Scientist: The target is an Arm DNA-binding domain-containing protein, possibly just one domain of it, and the binder is an antibody Fv.

Target sequence: MIELSNRPTRAKRIVVVQLKDKKPEPFRTCPEIYLKYDKEKIGICLNALWNALAKDGCYENKKCKISYQNIEQLKTLVWE

Starting design: VH: EVQLQQSGPELVKPGASVKVSCKASGYDFTFDYVYWVKQNHGESLEWIAYINTYDGKAFYNQKFQGKATVTLDKSSSTAFMHLNSLTSEDSAVYYCARLDDAFLFWGQGTLVTVSA VL: QAVVTQESALTTSPGETVTLTCRSSTGAIADDYLTNWVQEKPDHLFSGLIGVTNRRNPGVPARFSGSLTGDKAVLTITGAQTEDEAIYFCALLRHGFAVFGGGTKLTVL

Folding the sequences together gives this model.
């Protein structure tokens, strides 16, 4: 019996960010959003975003909408 | 065990190109960030680029735009960095590193020596 | 572009607590800078210790901890060991790029 992967598998939940005038964009985790966008672009710091998503599963301000989604939805969001 | 295995050392002449490979094993290469880092003679580290393995999009340190090109081959779980038009200032050790919230794993380094 | 500054060298003794600091020329280091700490041992052996300010990588000893204190990022080694003698880099991961500090050489005598 061969164990081709014995690493813990990440949960199949992702974070989707939609900037006001842009297409939805997937990230694996909230910290990874800040690899691409600074706090000023998103309108919220990392710890506050974690708290909001932990409470409601989603967050919205004037600059963006951010939500947890299923990884299967990732396959439908990224066609390019 | 999870590993990042880089290609072996390169000794090349000025003006040549080199392609450094970084093969990932022991995990799914589907949604990841691979960083490329240059270690200069003085032991300083410079970020070159990263590539998102999901969509293949790369982001470059402006200093290395035109010098470096990063790509990936999902079927072999390998990331590549191509350096062109080499000069002696490009002589360094080059690393790939996997970012998963943190710099989780580092490759062993690839020594590139540019000598006339 | 930001300049990231670390102590060039620190000396400690086994069992002592030592603190390494990381400062950015652009101001206070915030939680969204995703501060990383990386250890380099002889022969260019790099190991990631901590990311996202304070998240210890799997297998990293509990004596290593990270925090944001005042304007700076901090790596604390509580009860230093002789094998902790190494060079420690902080890295700030921002908006499509990364900036490494110059590294701190820690000597454990």
């Amino acid at each position: 019996m061969i164990e081709l992967s014995n690493r813990p598998t990440r949960a199949k939940r992702i974070v989707v960010v939609q900037l006001k005038d842009k297409k939805p964009e997937p990230f694996r985790t909230c910290p990874e959003i800040y690899l691409k966008y600074d706090k000023e672009k998103i309108g919220i710091c990392l710890n506050a975003l974690w708290n909001a998503l932990a409470k409601d599963g989603c967050y919205e301000n004037k600059k963006c909408k951010i939500s947890y989604q299923n990884i299967e939805q990732l396959k439908t969001l990224v066609w390019e | 065990e999870v590993q990042l295995q880089q290609s072996g050392p390169e000794l090349v002449k000025p003006g040549a190109s080199v392609k450094v490979s970084c093969k990932a094993s022991g995990y799914d290469f589907t949604f990841d960030y691979v960083y490329w880092v240059k270690q200069n003679h003085g032991e300083s580290l410079e970020w070159i680029a990263y590539i998102n393995t999901y969509d293949g999009k790369a982001f470059y340190n402006q200093k290395f735009q035109g010098k470096a090109t990063v790509t990936l081959d999902k079927s072999s779980s390998t990331a590549f960095m191509h350096l062109n038009s080499l000069t002696s200032e490009d002589s360094a050790v080059y690393y790939c590193a996997r970012l998963d919230d943190a710099f989780l794993f580092w490759g062993q380094g690839t020594l590139v020596t540019v000598s006339a | 572009q930001a300049v990231v500054t670390q102590e060039s060298a620190l000396t400690t003794s086994p069992g002592e607590t030592v603190t390494l600091t990381c400062r950015s020329s652009t101001g206070a280091i915030a939680d969204d800078y995703l501060t990383n700490w990386v250890q380099e041992k002889p022969d260019h052996l790099f190991s990631g210790l901590i990311g996202v300010t304070n998240r210890r990588n799997p297998g990293v000893p509990a004596r290593f901890s990270g925090s944001l204190t005042g304007d700076k990022a901090v790596l604390t080694i509580t009860g230093a060991q002789t094998e902790d003698e190494a060079i420690y880099f902080c890295a700030l991961l921002r908006h499509g790029f990364a900036v490494f500090g110059g590294g701190t050489k820690l000597t454990v005598l």

How does the antibody sit?

Colleague: Every structure and outcome here is a computed prediction, with no measurement behind it. Numbering runs sequentially along each chain, not by an antibody scheme. Both chains meet the target helix carrying Pro31, Glu32, Tyr34, Leu35 and Lys36. Heavy-chain aspartates pair with target Arg10 and Arg28, heavy-chain aromatics reach target Phe27 and Leu74, and the light chain extends to target Leu46, Asn47 and Trp50. This design is our first template, the best so far, against which a variant is compared.

Scientist: Is light-chain Leu34Val tolerated without loss of affinity?

Colleague: No, predicted affinity drops. This CDR-L1 leucine rests against target Pro31, Tyr34 and Leu35. Valine is also hydrophobic but shorter, so it probably fills that patch less well. The variant has no reliable pose to confirm this.

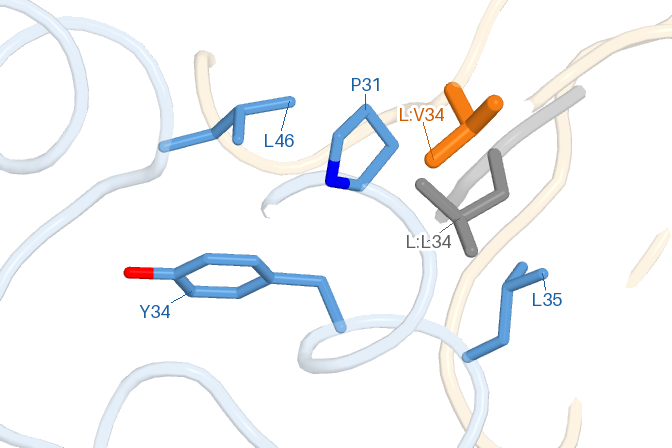
Light-chain Leu34Val near target Pro31, Tyr34 and Leu35, with the old side chain gray, the new one orange and target residues blue. Only one of the repeated predictions is pictured each time, with dashes for its possible hydrogen bonds; the description keeps to bonds found in a majority of the models.

Scientist: What is the expected outcome of heavy-chain Tyr50Val?

Colleague: Binding is likely much impaired. The CDR-H2 tyrosine hydrogen-bonds to the backbone of target Leu35. Valine has neither the hydroxyl nor the reach, which may be why no dependable placement emerges.

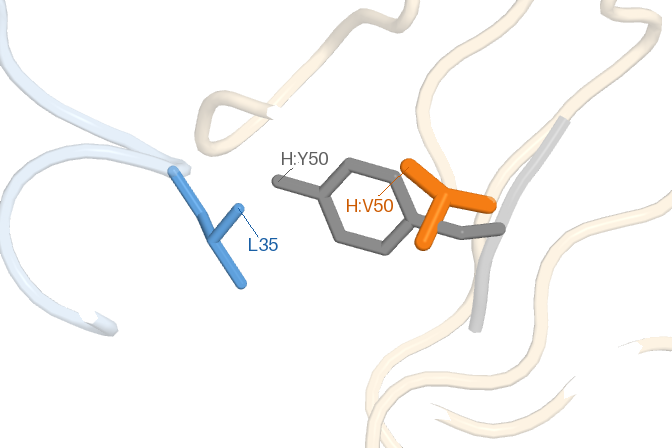
Heavy-chain Tyr50Val, overlaid on the template's pose beside target Leu35.

Scientist: Do heavy-chain Tyr33Ile and Tyr54Phe, with light-chain Leu34Phe and His95Pro, give the target a stronger partner?

Colleague: No, a far weaker predicted one, with an uncertain pose. In the template, heavy-chain Tyr33 lies against target Glu32 and Leu35, and heavy-chain Tyr54 against target Leu74. Light-chain His95, in CDR-L3, hydrogen-bonds to the backbone of target Tyr34 and Lys36. Proline lacks a backbone NH and could disrupt that arrangement, but the other substitutions, including the bulkier ring at light-chain 34, may matter as much.

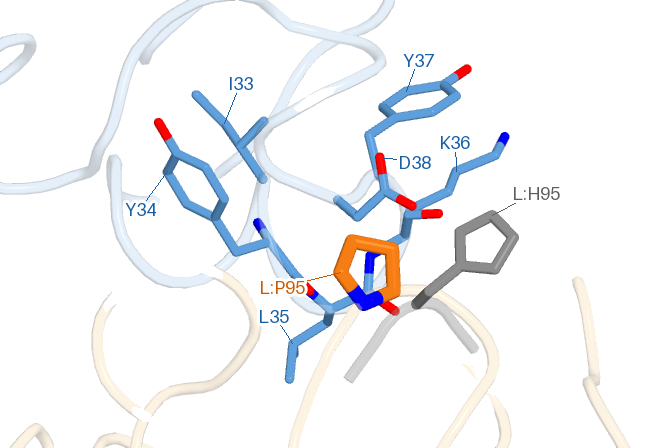
Light-chain His95Pro, overlaid on the template's pose near target Tyr34, Leu35 and Lys36.

Scientist: Does light-chain Asp31Gly help, hurt or make no difference?

Colleague: It hurts badly in the prediction. This CDR-L1 aspartate hydrogen-bonds to the backbone of target Leu46 and Asn47, and to the Asn47 side chain. Glycine removes the carboxylate and may loosen the loop. The variant cannot be placed with confidence, suggesting that an anchor has gone.

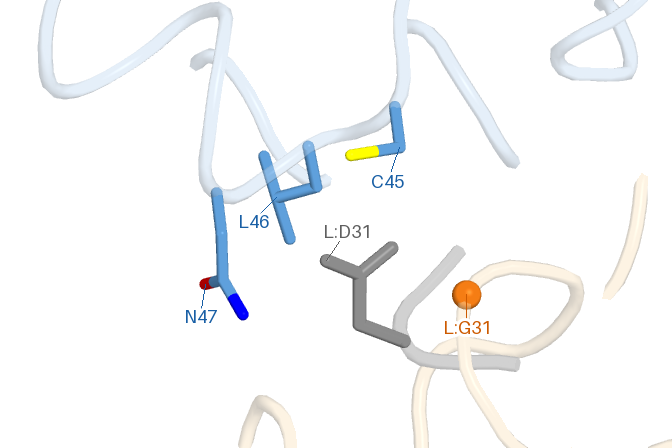
Light-chain Asp31Gly beside target Cys45, Leu46 and Asn47.

Scientist: After heavy-chain Tyr54Ile, does binding go down?

Colleague: Yes, computed binding goes down. The CDR-H2 ring leans on target Leu74. Isoleucine keeps the hydrophobic character but may not cover the same surface as a flat ring. Its own contacts are unclear, because the pose is unreliable.

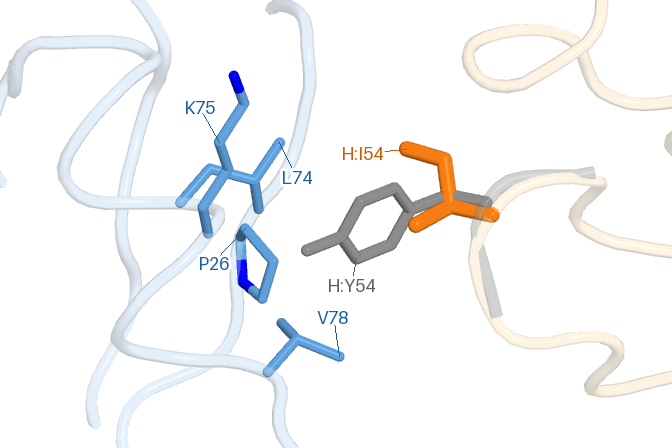
Heavy-chain Tyr54Ile, overlaid on the template's pose near target Pro26, Leu74 and Val78.

Scientist: Are heavy-chain Phe31Ile and Tyr54Phe tolerated together with light-chain Leu34Tyr and Gly96Asn?

Colleague: No, predicted affinity falls sharply, and no pose is convincing. Heavy-chain Phe31, in CDR-H1, normally covers target Phe27, Arg28 and Leu74, while light-chain Gly96 makes a backbone hydrogen bond with target Leu35. Losing that ring, or adding bulk at light-chain 34 and 96, could each be costly. No single substitution can be blamed, and the template is still the starting design.

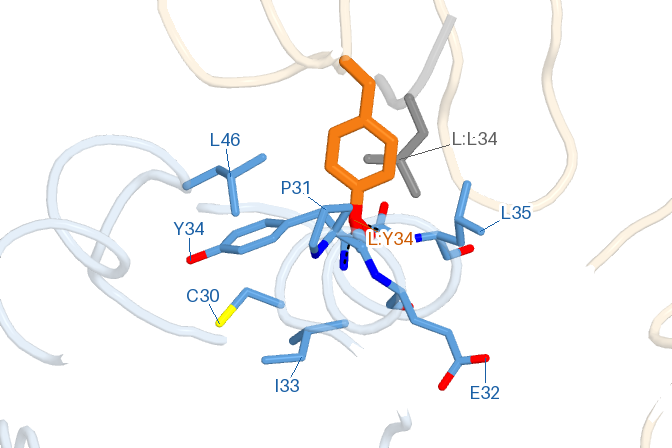
Light-chain Leu34Tyr near target Pro31, Glu32, Tyr34 and Leu35.

Scientist: What should we expect from heavy-chain Ala102Gly?

Colleague: Likely improved binding, and this becomes the template. The CDR-H3 alanine has no consistent target contact, whereas glycine makes a backbone hydrogen bond to target Glu32. Dropping the methyl may let the loop settle against the helix. Nearby, heavy-chain Tyr33 gains packing and a hydrogen bond with target Arg28, and heavy-chain Asp28 meets target Lys12. In exchange, heavy-chain Phe31 and Asp32 lose their polar links to target Arg28, and that phenylalanine leaves target Leu74.

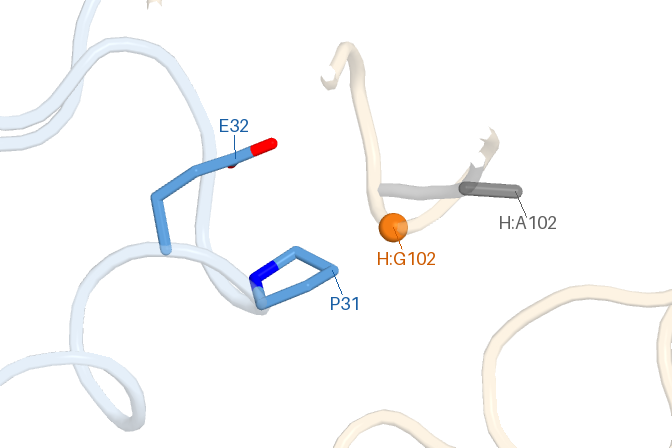
Heavy-chain Ala102Gly near target Pro31 and Glu32, with the earlier binder overlaid on the variant's pose.

Scientist: On this template, does light-chain Leu34Val make a stronger partner?

Colleague: No, a weaker one is predicted. Valine touches target Pro31 and Leu35 just as leucine does, but the pose shifts. Heavy-chain Asp28 loses its salt bridge to target Lys12, and heavy-chain Phe31 leaves target Ile71. Perhaps the antibody has to move for the shorter side chain to reach the same patch.

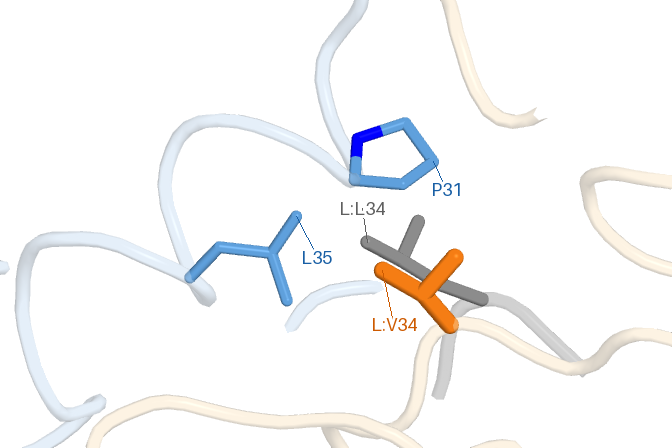
Light-chain Leu34Val beside target Pro31 and Leu35, with the template overlaid on the variant's pose.

Scientist: How would you rate light-chain Leu34Phe alone?

Colleague: It hurts predicted binding severely, leaving no trustworthy pose. The ring may be too bulky or rigid for the space leucine fills against target Pro31 and Leu35. Since smaller valine also does worse, fit seems to matter beyond hydrophobicity.

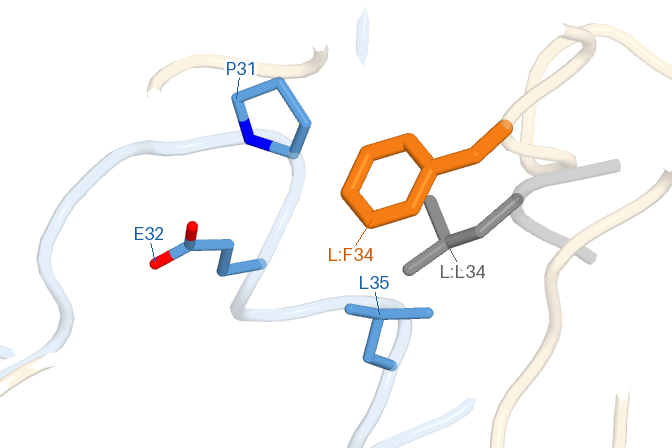
Light-chain Leu34Phe near target Pro31, Glu32 and Leu35.

Scientist: Does binding fall with heavy-chain Tyr33Leu?

Colleague: Yes, it falls in the model. The CDR-H1 tyrosine spans target Arg28, Glu32 and Leu35 and hydrogen-bonds to the Arg28 backbone. Leucine keeps only the contact with target Leu35. The links from heavy-chain Gly102 to target Glu32 and heavy-chain Asp28 to target Lys12 also disappear. This mixed polar and nonpolar surface appears to suit a ring with a hydroxyl.

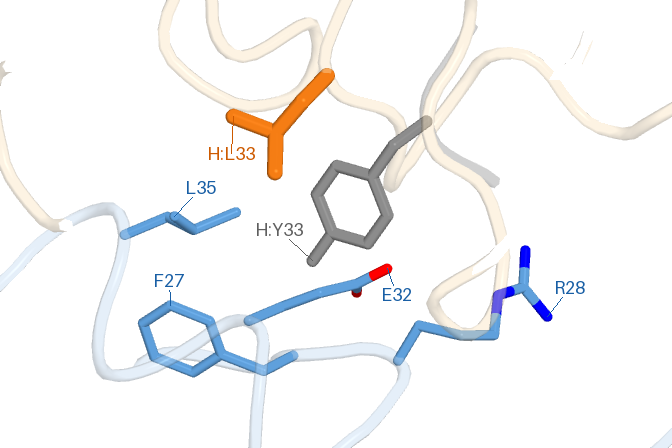
Heavy-chain Tyr33Leu among target Phe27, Arg28, Glu32 and Leu35.

Scientist: Can the template take heavy-chain Thr30Phe, Asp100Asn and Asp101Val, plus light-chain Leu34Val, without losing affinity?

Colleague: No, the predicted loss is large, and the pose is unresolved. Heavy-chain Thr30 only grazes target Lys12 and Ile71. In CDR-H3, Asp100 sits near target Glu32, so neutralizing it might ease repulsion, while Asp101 contacts target Thr29 and makes a backbone hydrogen bond with target Glu32. The light-chain valine is already unfavorable alone, so the cost of the heavy-chain substitutions cannot be separated out.

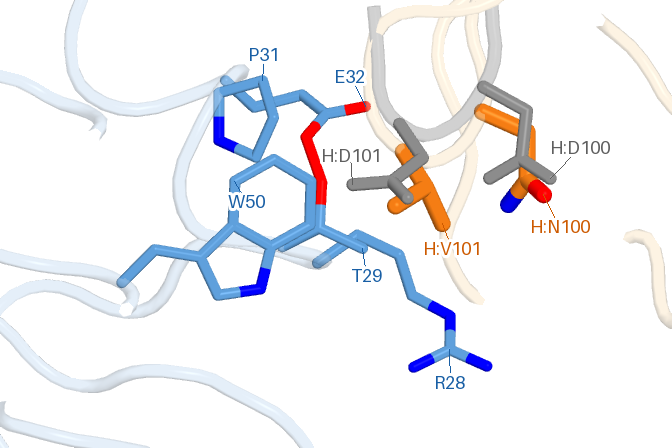
Heavy-chain Asp100Asn and Asp101Val near target Arg28, Thr29 and Glu32.

Scientist: What is the outlook for heavy-chain Asn52Phe?

Colleague: Binding is likely improved, and this is the new template. The CDR-H2 asparagine makes no lasting contact, but phenylalanine reaches target Phe27, plausibly burying more nonpolar surface. Heavy-chain Tyr50 packs against target Leu35 and hydrogen-bonds to its backbone, and heavy-chain Tyr33 switches its hydrogen bond from the backbone of target Arg28 to that of Glu32. The salt bridge from heavy-chain Asp28 to target Lys12 is lost, so it seems dispensable.

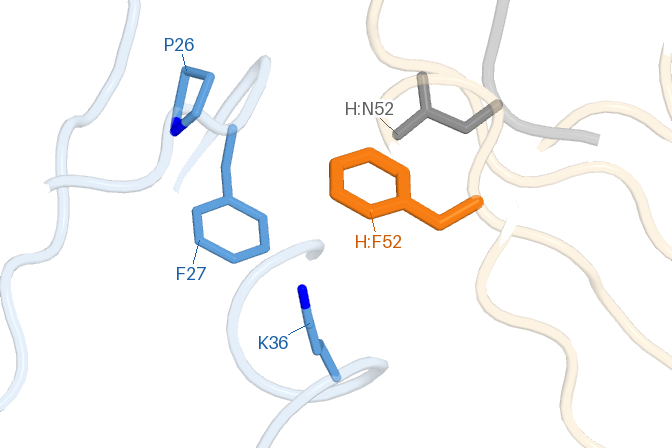
Heavy-chain Asn52Phe near target Pro26, Phe27 and Lys36.

Scientist: Does heavy-chain Asp55Tyr offer the target a stronger partner?

Colleague: No, a much weaker one by prediction. This CDR-H2 aspartate lies near target Glu25, a like charge, but forms a salt bridge with target Lys36. Tyrosine finds no stable contact, and heavy-chain Leu99 loses its packing against target Glu32. The salt bridge appears to be worth more than relief from the repulsion.

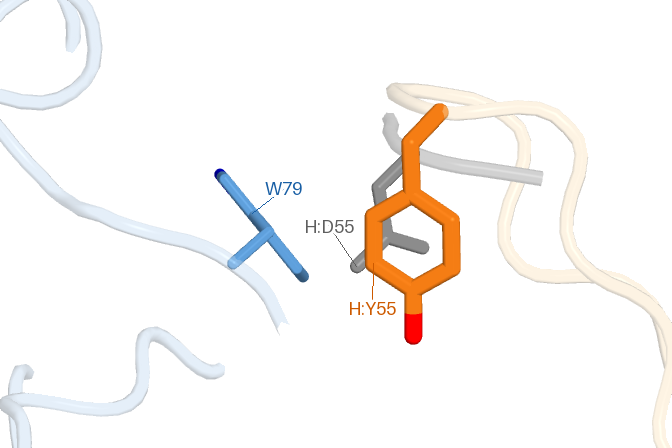
Heavy-chain Asp55Tyr with target Trp79, the template overlaid on the variant's pose.

Scientist: How do you rate heavy-chain Thr53Val, Lys57Glu and Phe103Lys with light-chain Arg94Lys?

Colleague: Together they help predicted binding, and all four enter the template. In CDR-H2, Lys57 has no regular contact, while Glu57 forms a salt bridge with target Lys36. Light-chain Asp32 also gains one with target Lys39. Heavy-chain 53 and 103 make no consistent target contact before or after, and light-chain 94 only brushes target Tyr34 and Leu35 either way. The charge reversal is a plausible contributor, but no variant isolates it.

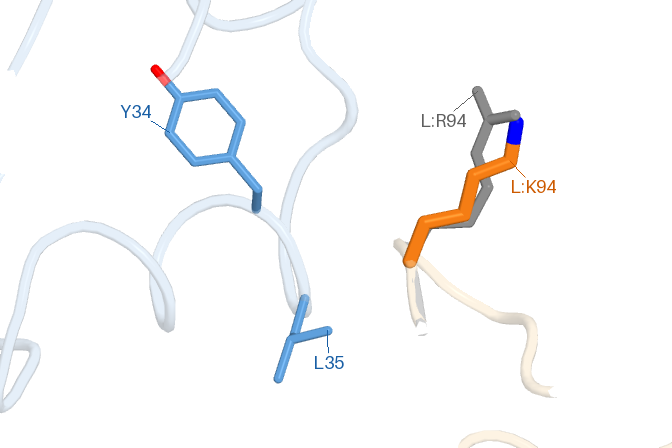
Light-chain Arg94Lys beside target Tyr34 and Leu35.

Scientist: With heavy-chain Leu99Arg, does binding decline?

Colleague: Yes, expected binding declines steeply. The CDR-H3 leucine nestles against target Glu32 and Leu35. Arginine might in principle pair with the glutamate, but it probably forces a long, charged side chain into a close-packed spot. No credible pose shows it fitting.

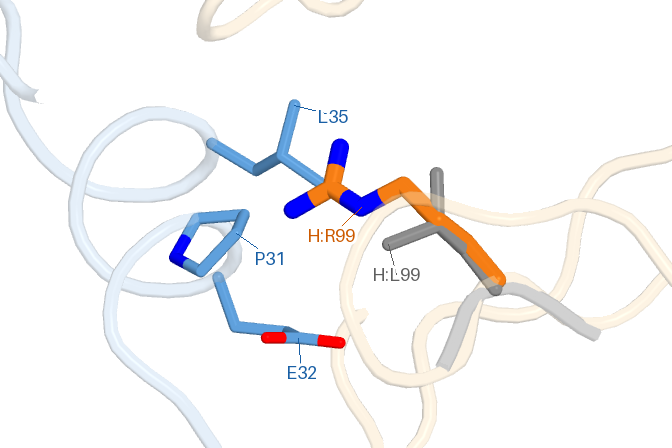
Heavy-chain Leu99Arg, overlaid on the template's pose near target Pro31, Glu32 and Leu35.

Scientist: Which design comes out best overall?

Colleague: The one carrying heavy-chain Asn52Phe, Thr53Val, Lys57Glu, Ala102Gly and Phe103Lys, with light-chain Arg94Lys. It is predicted to bind far better than the start, with moderate confidence in the modelled interface.

Final design: VH: EVQLQQSGPELVKPGASVKVSCKASGYDFTFDYVYWVKQNHGESLEWIAYIFVYDGEAFYNQKFQGKATVTLDKSSSTAFMHLNSLTSEDSAVYYCARLDDGKLFWGQGTLVTVSA VL: QAVVTQESALTTSPGETVTLTCRSSTGAIADDYLTNWVQEKPDHLFSGLIGVTNRRNPGVPARFSGSLTGDKAVLTITGAQTEDEAIYFCALLKHGFAVFGGGTKLTVL

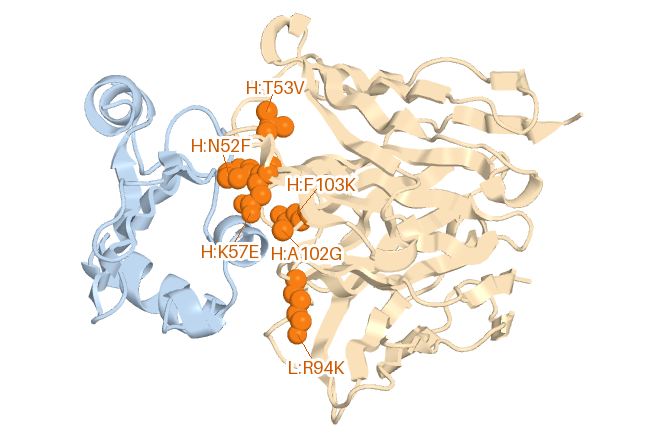
The final complex, with the target pale blue, the binder pale orange and side chains that differ from the start as orange spheres.

Scientist: So what does this target want from a binder?

Colleague: The predictions favor a close fit around target Pro31, Glu32 and Leu35. That means leucines at light-chain 34 and heavy-chain 99, and tyrosines at heavy-chain 33 and 50, whose hydroxyls can bond to the helix backbone. Glycine at heavy-chain 102 is preferred to alanine, although its own hydrogen bond does not persist in the final model. Aromatics at heavy-chain 52 and 54 suit the patch around target Pro26 and Phe27.

Around that core, they favor aspartate at light-chain 31 for target Asn47, and acidic residues facing target Lys36, with firmer evidence for heavy-chain Asp55 than for Glu57. Heavy-chain Phe31, Asp100 and Asp101 and light-chain His95 also contribute contacts, but are only ever changed in groups.

They argue against valine or phenylalanine at light-chain 34, arginine at heavy-chain 99, swapping the contacting tyrosines for aliphatic residues, and removing the carboxylate at light-chain 31 or heavy-chain 55. The predicted gains come from positions that make little or no contact beforehand, with the core side chains left in place.